# Interface mutations in a minibinder against ubiquitin-conjugating enzyme E2 C

The target was ubiquitin-conjugating enzyme E2 C.

Target sequence: MASQNVDPLAQDESSKSGDEQRRVDTGRHSVTKRLQQELMTLMMGGEKGISAFPDGDNLFRWIGTIQGPVGTVYENLTYRLRLEFPSTYPYEGPQVRFETPCFHPNVDVQGNICLDILKEKWTALLDVRTVLISIQSLLAEPNVSSPLNGYAAEIWSNQELYKKVLLDKYEKYAKDVKS

Starting binder sequence: MSFKELMKKVIKLVANNKTEEAEKLIDEDPDPITRSQAKFLLSQLEIMKDQGYDIPEIVIRILEELEKEKQ

In silico complex, binder last:
């Protein structure tokens, strides 16, 4: 019984040590693998009118885009969003903000979004695609009863006025970015 | 060529600023479903570039790695 060599199961010891290392790596690999799979889905067969991709080499920070829904005052407008994923994703949802200024009852001047699936209704079954589709739907159907932008909520019922205000703010931003 | 092989080529061509070559490659594929899917991918890569981003190497590598695992 050569005790130091008796680790016959621990020659598998490097494999035991490797198992613990693999478990730690598997945990981070699992979150990373999830985000990689979501990227593949979005790039290969996602929804028309939304897109998302990593910001450079940071897999935990993405750029999203949403086209305004057809038949709404947002038609033909495009919005850029920033998504930031916590290390606990998908058990905690991403932080999502508009980078393109968005005049909307449920969006504040910092681009923060009041949407239940980004907060208390987040579940691990949601994903980036569903988040972006839900925000796109929010553009079409605001919750005017608990607004982040009181003026937008106030004038929502007057769609002609709302559209004029919306386009003025959007075109000012677009002019500033296009240089 | 297979759908996966076409997609890999399109990604690499667009990453190297050869979008016209990617469009030609797509248009030459005989399967209309494959052409439609590849045009969707191309539109997504163009959105990325329109936002001021080159296609990062990590995106290319991830897409290539996930394609291998699906085979």
């Amino acid at each position: 019984m050569a005790s130091q060599n008796v680790d016959p199961l621990a020659q598998d010891e490097s494999s035991k040590s490797g198992d613990e290392q693999r478990r730690v790596d598997t945990g981070r690999h699992s979150v990373t693998k999830r985000l990689q799979q979501e990227l593949m889905t979005l790039m290969m067969g996602g929804e028309k009118g939304i897109s998302a991709f990593p910001d450079g080499d940071n897999l935990f920070r993405w750029i999203g885009t949403i086209q305004g829904p057809v038949g709404t005052v947002y038609e033909n407008l495009t919005y850029r969003l920033r998504l930031e994923f916590p290390s606990t994703y998908p058990y905690e949802g991403p932080q999502v903000r508009f980078e393109t200024p968005c005049f909307h009852p449920n969006v504040d001047v910092q681009g923060n979004i009041c949407l239940d699936i980004l907060k208390e209704k987040w579940t691990a079954l949601l994903d980036v695609r569903t988040v972006l589709i839900s925000i796109q739907s929010l553009l079409a159907e605001p919750n005017v009863s608990s607004p982040l932008n009181g003026y937008a909520a106030e004038i929502w019922s007057n769609q002609e006025l709302y559209k004029k205000v919306l386009l003025d703010k959007y075109e000012k931003y677009a002019k500033d970015v296009k240089s | 060529m297979s759908f996966k092989e076409l997609m890999k080529k399109v990604i690499k061509l667009v990453a190297n600023n050869k979008t016209e070559e990617a469009e030609k490659l797509i248009d030459e594929d005989p399967d209309p479903i494959t052409r439609s899917q590849a045009k969707f991918l191309l539109s997504q890569l163009e959105i990325m570039k329109d936002q001021g981003y080159d296609i990062p190497e990590i995106v290319i590598r991830i897409l290539e790695e996930l394609e291998k695992e699906k085979q």

Every structure and effect reported here came from computational prediction rather than measurement.

## Binder helix 3 and its surroundings

In round 1, the binder's I47H variant was predicted to bind more weakly than the starting sequence. Binder Ile47 had rested against target Ser51. The variant could not be placed reliably, so contacts did not explain the loss.

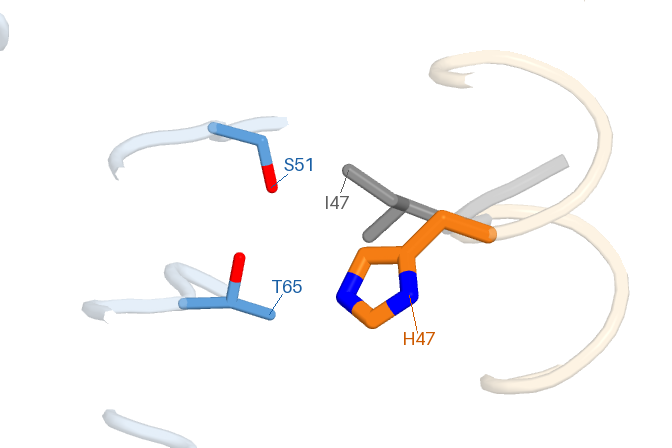
I47H laid onto the earlier pose, with the old side chain gray, the new one orange and target Ser51 and Thr65 blue. Dashes in these pictures mark polar contacts in a single prediction; the text follows the consensus of the predictions, so the two can differ.

Round 2, Q37K with M48H, gave a large predicted improvement and became the parent sequence for further mutations. Binder His48 kept methionine's contact with target Phe53 and added Ile63, while binder Lys37 grazed target Met44 and binder Gln44 gained a backbone hydrogen bond with target Ser51. A flat ring may suit the Phe53 surface, but neither mutation was tested alone.

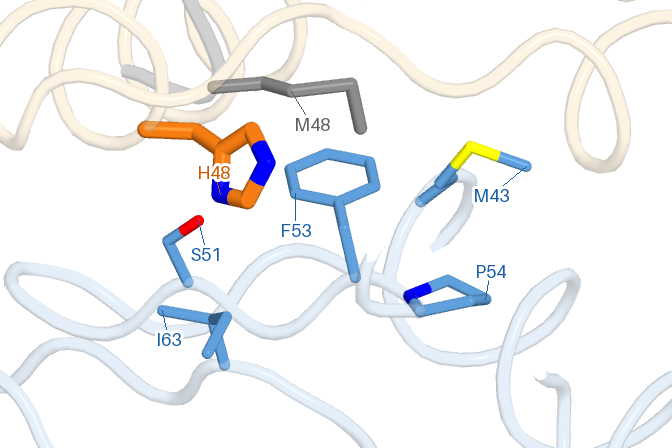
M48H beside target Ser51, Phe53 and Ile63.

The binder bearing I11M and I58V, in round 3, was predicted to hold the target far less well than the parent sequence. Binder Met11 made fuller contact with target Met43, but where binder Ile58 had reached target Pro54, Asp57 and Leu59, valine reached only Pro54. The smaller side chain may have covered this loop too sparsely.

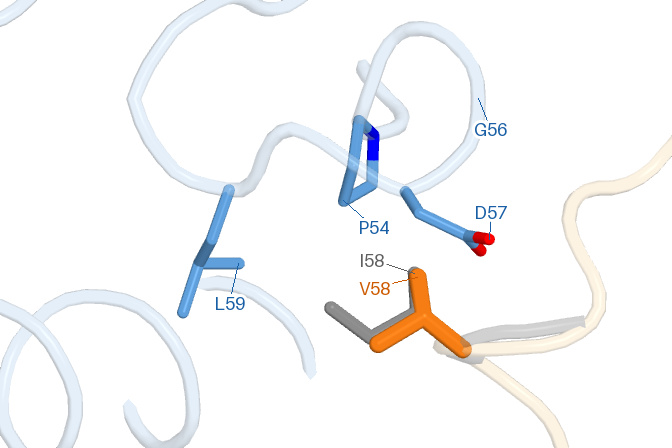
I58V beside target Pro54, Asp57 and Leu59.

In round 4, I47V with Q51T seemed to hurt predicted binding. Binder Val47 kept target Thr65 but lost Ser51. Binder Gln51 had both hydrogen-bonded to and lain against target Arg80, whereas threonine made only a backbone hydrogen bond, suggesting that reach mattered along these strands.

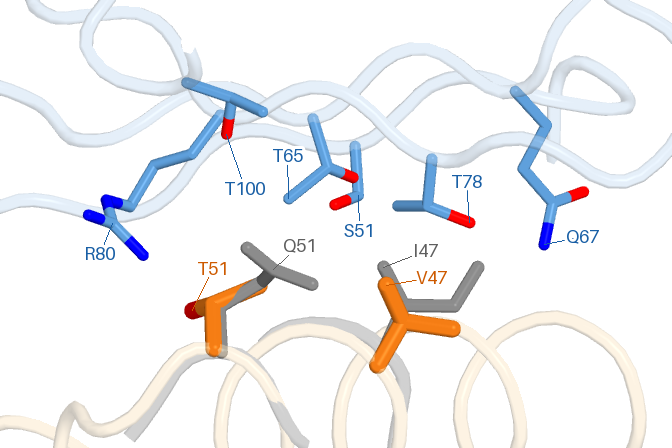
I47V and Q51T near target Ser51, Thr65 and Arg80.

Round 5, Q44K, was computed to be roughly affinity-neutral and was not retained. Binder Lys44 traded glutamine's hydrogen bond with target Ser51 for bonds to the backbone of target Glu47 and Ile50, and lost contact with Phe53. The gains and losses may have cancelled.

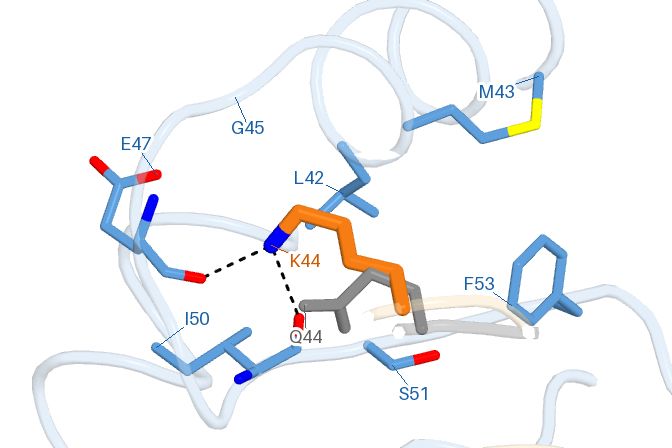
Q44K among target Glu47, Ile50, Ser51 and Phe53.

## The surface around target Met43 and Phe53

In the V59L variant of round 6, modelled binding was stronger than in the parent sequence, and the mutation was carried forward. Binder Val59 had touched only target Met43, while leucine also reached Leu39 and Phe53. Its extra carbon probably helped fill the hydrophobic space between the target's helix and strand.

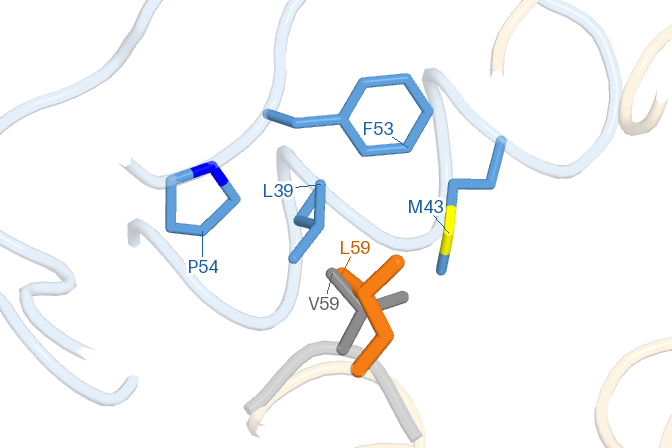
V59L beside target Leu39, Met43 and Phe53.

Round 7, Q44I with L45F, was a large predicted regression. Binder Gln44 had hydrogen-bonded to the backbone of target Ile50, and binder Leu45 had adjoined target Phe53. An isoleucine side chain cannot form that bond, and phenylalanine might crowd the site, but the modelled complex was too uncertain to confirm either idea.

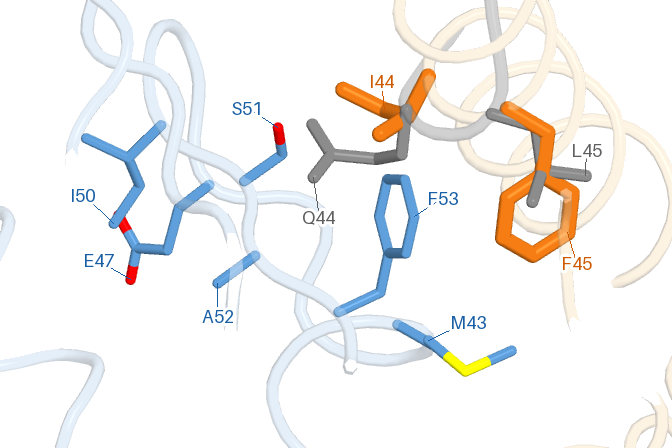
Q44I and L45F near target Ile50, Ser51 and Phe53.

With P56R and R61L, the round 8 binder was expected to adhere far worse than the parent sequence. Binder Pro56 had sat against target Pro54 and Gly56, and binder Arg61 had brushed target Asp57. No dependable arrangement emerged, although removing a rigid proline might have loosened the binder's loop.

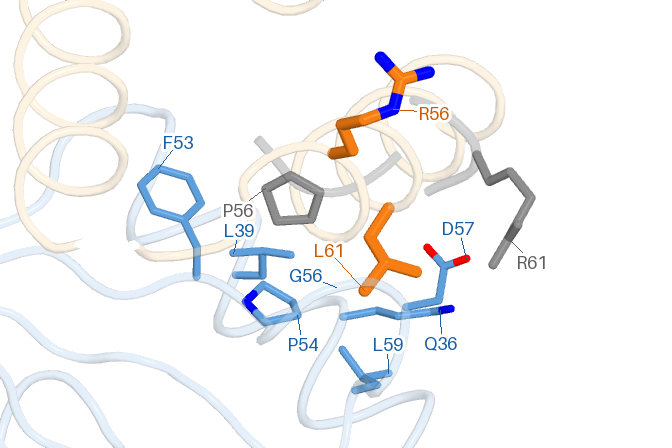
P56R and R61L laid onto the earlier pose, near target Pro54, Gly56 and Asp57.

H48L with P56S, in round 9, appeared to harm predicted binding severely. The pair removed the same proline along with the ring of binder His48, which had met target Phe53 and Ile63. Placement was again uncertain, leaving the cause unresolved.

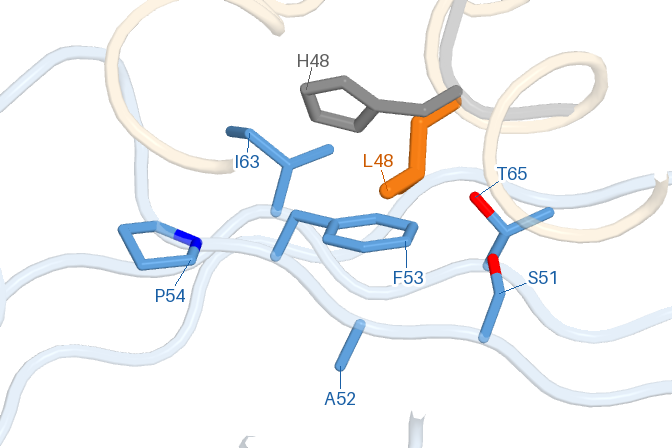
H48L laid onto the earlier pose, near target Phe53 and Ile63.

Round 10, F3L with F40M, left computed affinity about the same, and the parent sequence stood. Binder Leu3 preserved the contact with target Met44. Binder Phe40 had spanned target Met43, Gly45, Gly46 and Glu47, whereas methionine met only Gly46, suggesting that the ring's broad coverage contributed little.

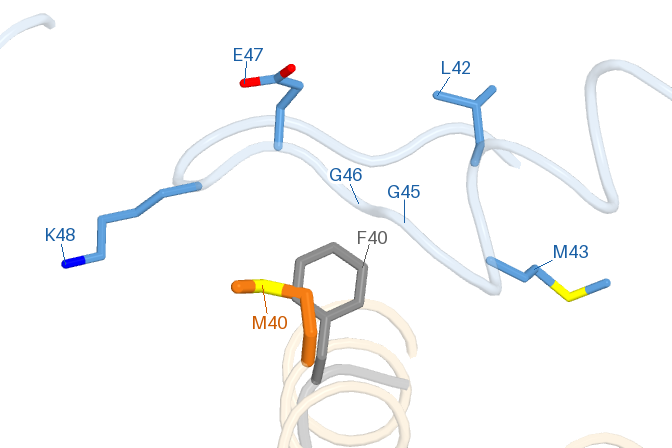
F40M beside target Met43, Gly45, Gly46 and Glu47.

## Binder helix 4 and the adjoining helix 3 face

In the R61N variant of round 11, predicted binding was about as strong as in the parent sequence, which was kept. Asparagine lost the marginal contact between binder Arg61 and target Asp57, so this charge pair apparently mattered little at that stage.

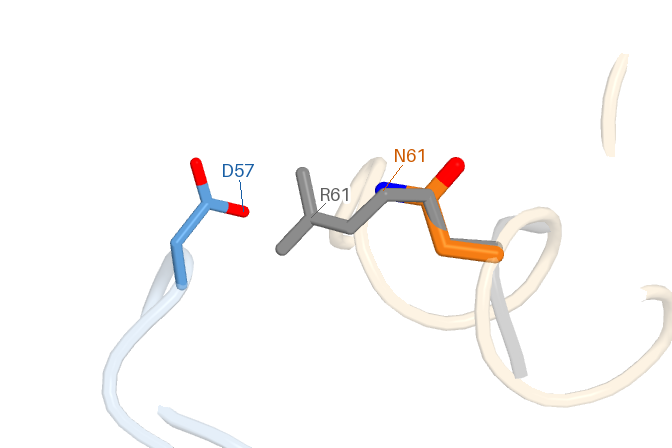
R61N near target Asp57.

Round 12, Q44P with I58F, produced a steep predicted decline. Proline could not replace the hydrogen bond from binder Gln44 to target Ile50 and tends to disrupt helices. Phenylalanine might also have fitted poorly where binder Ile58 met target Pro54 and Asp57. Without a trustworthy structure, both explanations remained conjecture.

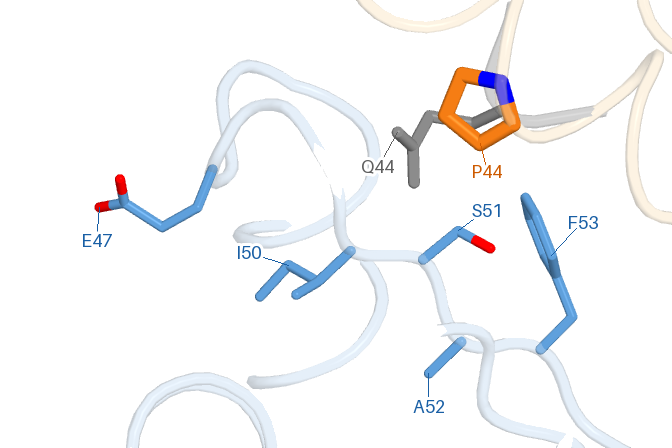
Q44P laid onto the earlier pose, near target Ile50, Ser51 and Phe53.

The round 13 binder, carrying L45N and L66W, was predicted to attach far more poorly than the parent sequence. Binder Leu45 and Leu66 had contacted target Phe53 and Met40, respectively. Polarity at the first site or bulk at the second could have spoiled this hydrophobic fit, but the new contacts could not be established.

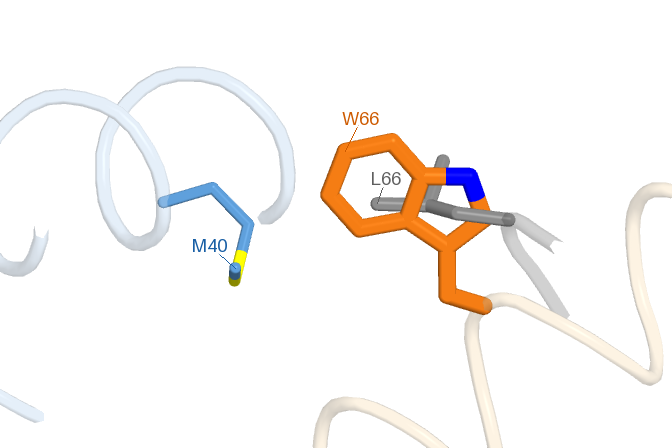
L66W beside target Met40.

In round 14, L41F with I58T seemed to weaken modelled binding greatly. Binder Phe41 still met target Met43. Binder Thr58 hydrogen-bonded to target Asp57 but gave up isoleucine's packing against Pro54 and Asp57. As with valine, reduced coverage of this loop was a plausible cause, though the accompanying mutation could also have been responsible.

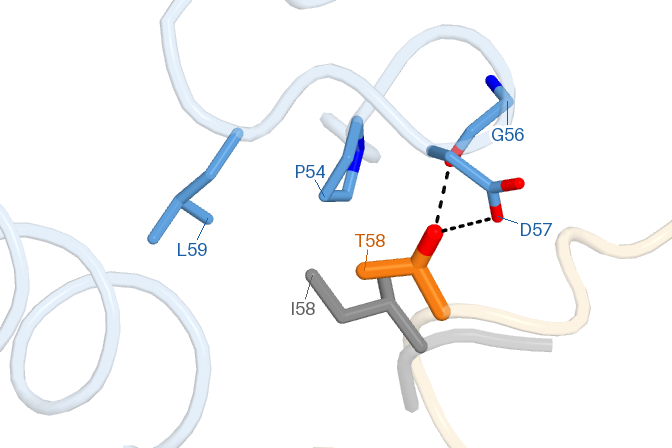
I58T beside target Pro54 and Asp57.

## The target helix ending at Met44 and its neighbours

Round 15, F40N with Q44K, enhanced predicted affinity and supplied the new parent sequence. In place of phenylalanine's broad contact, binder Asn40 hydrogen-bonded to the backbone of target Met44 and Gly45. Binder Lys44 bonded to the backbone of target Leu42 and Gly45 as well as Ile50, and binder Leu41 gained a backbone-to-backbone bond with target Met43.

Carbonyl groups exposed at the end of a helix are natural partners for such hydrogen-bond donors. Q44K alone had been neutral in an earlier parent sequence, so the gain could have reflected F40N or cooperation between mutations.

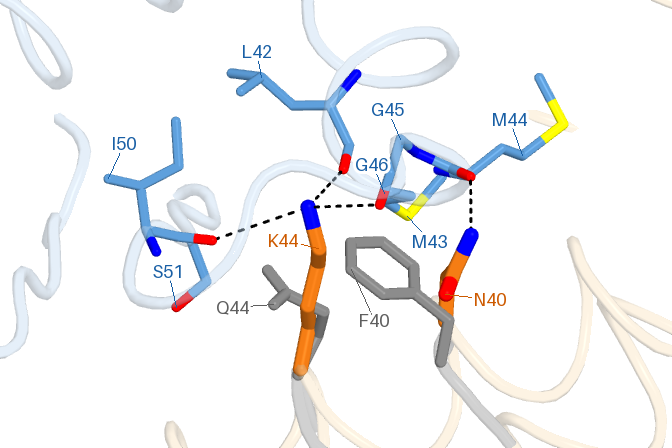
F40N and Q44K beside target Leu42, Met44, Gly45 and Ile50.

In the K39A and I62V variant of round 16, computed binding roughly matched the parent sequence, and neither mutation was kept. Binder position 39 had no stable target contact before or after. Binder Val62 retained target Gln36 and added Leu39, suggesting that a smaller hydrophobic residue was adequate there.

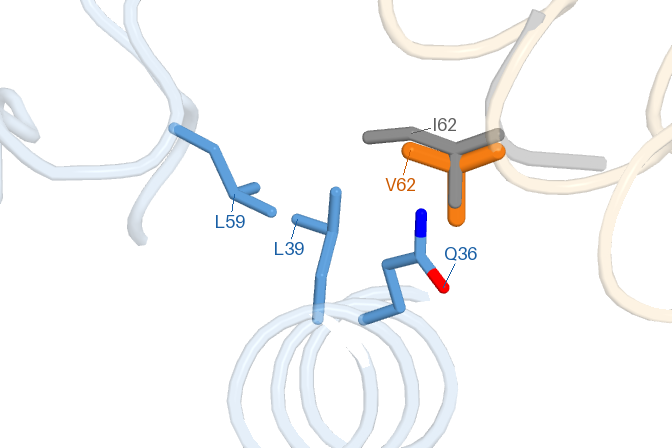
I62V near target Gln36 and Leu39.

Round 17, H48M with I62R, was a major predicted setback. Binder Met48 contacted target Ser51, Ala52 and Phe53 but lost Ile63, and binder Arg62 only skimmed target Gln36 and Leu39. Binder Asn40 also lost its hydrogen bond to target Met44. The result was consistent with a preference for His48 but did not isolate it.

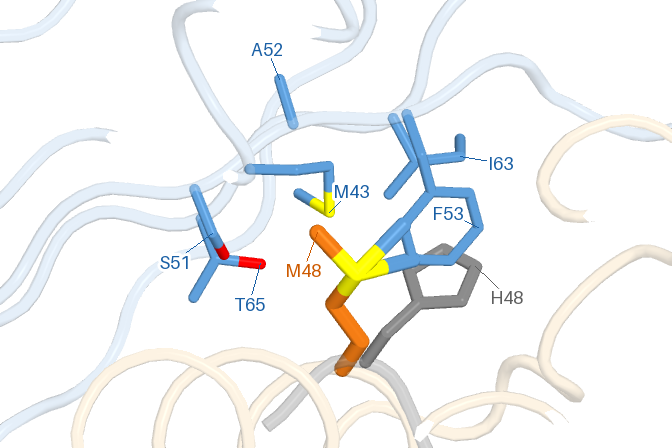
H48M among target Ser51, Ala52, Phe53 and Ile63.

The binder bearing T19S and L41A, in round 18, was predicted to stick better than the parent sequence, and both mutations were retained. Binder position 19 made no lasting target contact with either residue. Binder Ala41 kept leucine's backbone hydrogen bond and contact with target Met43, and binder Ile62 gained target Met40. A small side chain may have eased the approach of the helices, but the contacts did not clearly explain the gain.

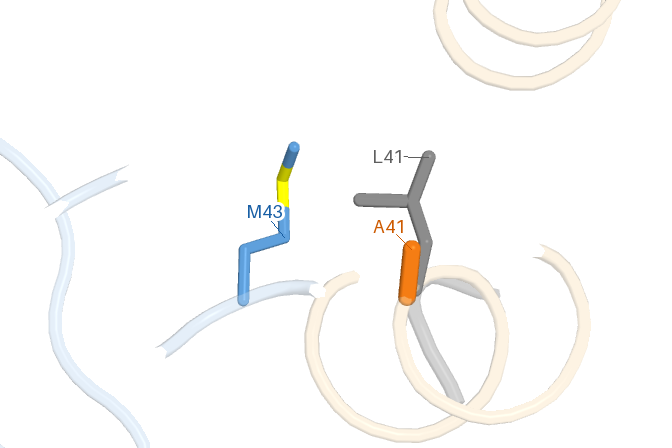
L41A beside target Met43.

## The whole interface

The best design came from round 18 and carried T19S, Q37K, F40N, L41A, Q44K, M48H and V59L. Its interface was modelled with confidence, and its predicted binding was far better than that of the starting sequence.

Final binder sequence: MSFKELMKKVIKLVANNKSEEAEKLIDEDPDPITRSKAKNALSKLEIHKDQGYDIPEILIRILEELEKEKQ

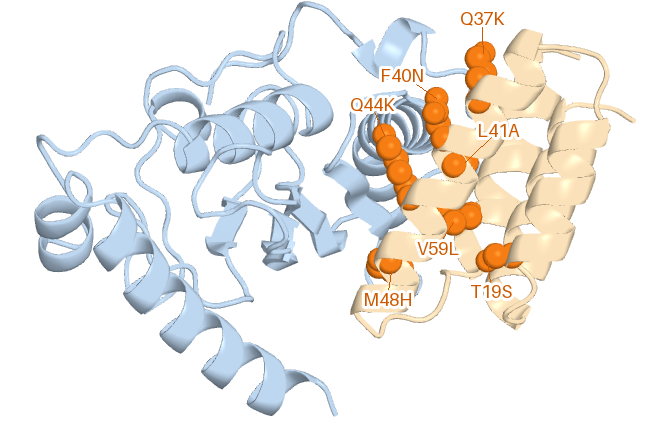
The final complex, with the target pale blue, the binder pale orange and side chains that differ from the start as orange spheres.

The predictions favored a largely hydrophobic centre, with binder Leu45, His48 and Leu59 around target Phe53. From there, the histidine ring reached target Ile63 and the position 59 leucine reached target Leu39. Aliphatic side chains at binder positions 62, 63 and 66 covered target Met40. At the end of the target helix, the favored arrangement was hydrogen-bond donors at binder positions 40 and 44, with alanine sufficient at 41. At the rim, binder Gln51 and Tyr53 hydrogen-bonded to target Arg80, while binder Pro56 and Ile58 covered target Pro54.

The predictions disfavored histidine at binder position 47. They also disfavored variants that shortened Ile47 and Gln51 together, replaced Leu45, His48, Pro56 or Ile58, or introduced isoleucine or proline at 44, arginine at 62 or tryptophan at 66. Those binder mutations all came in pairs, so each warrants caution without being ruled out individually.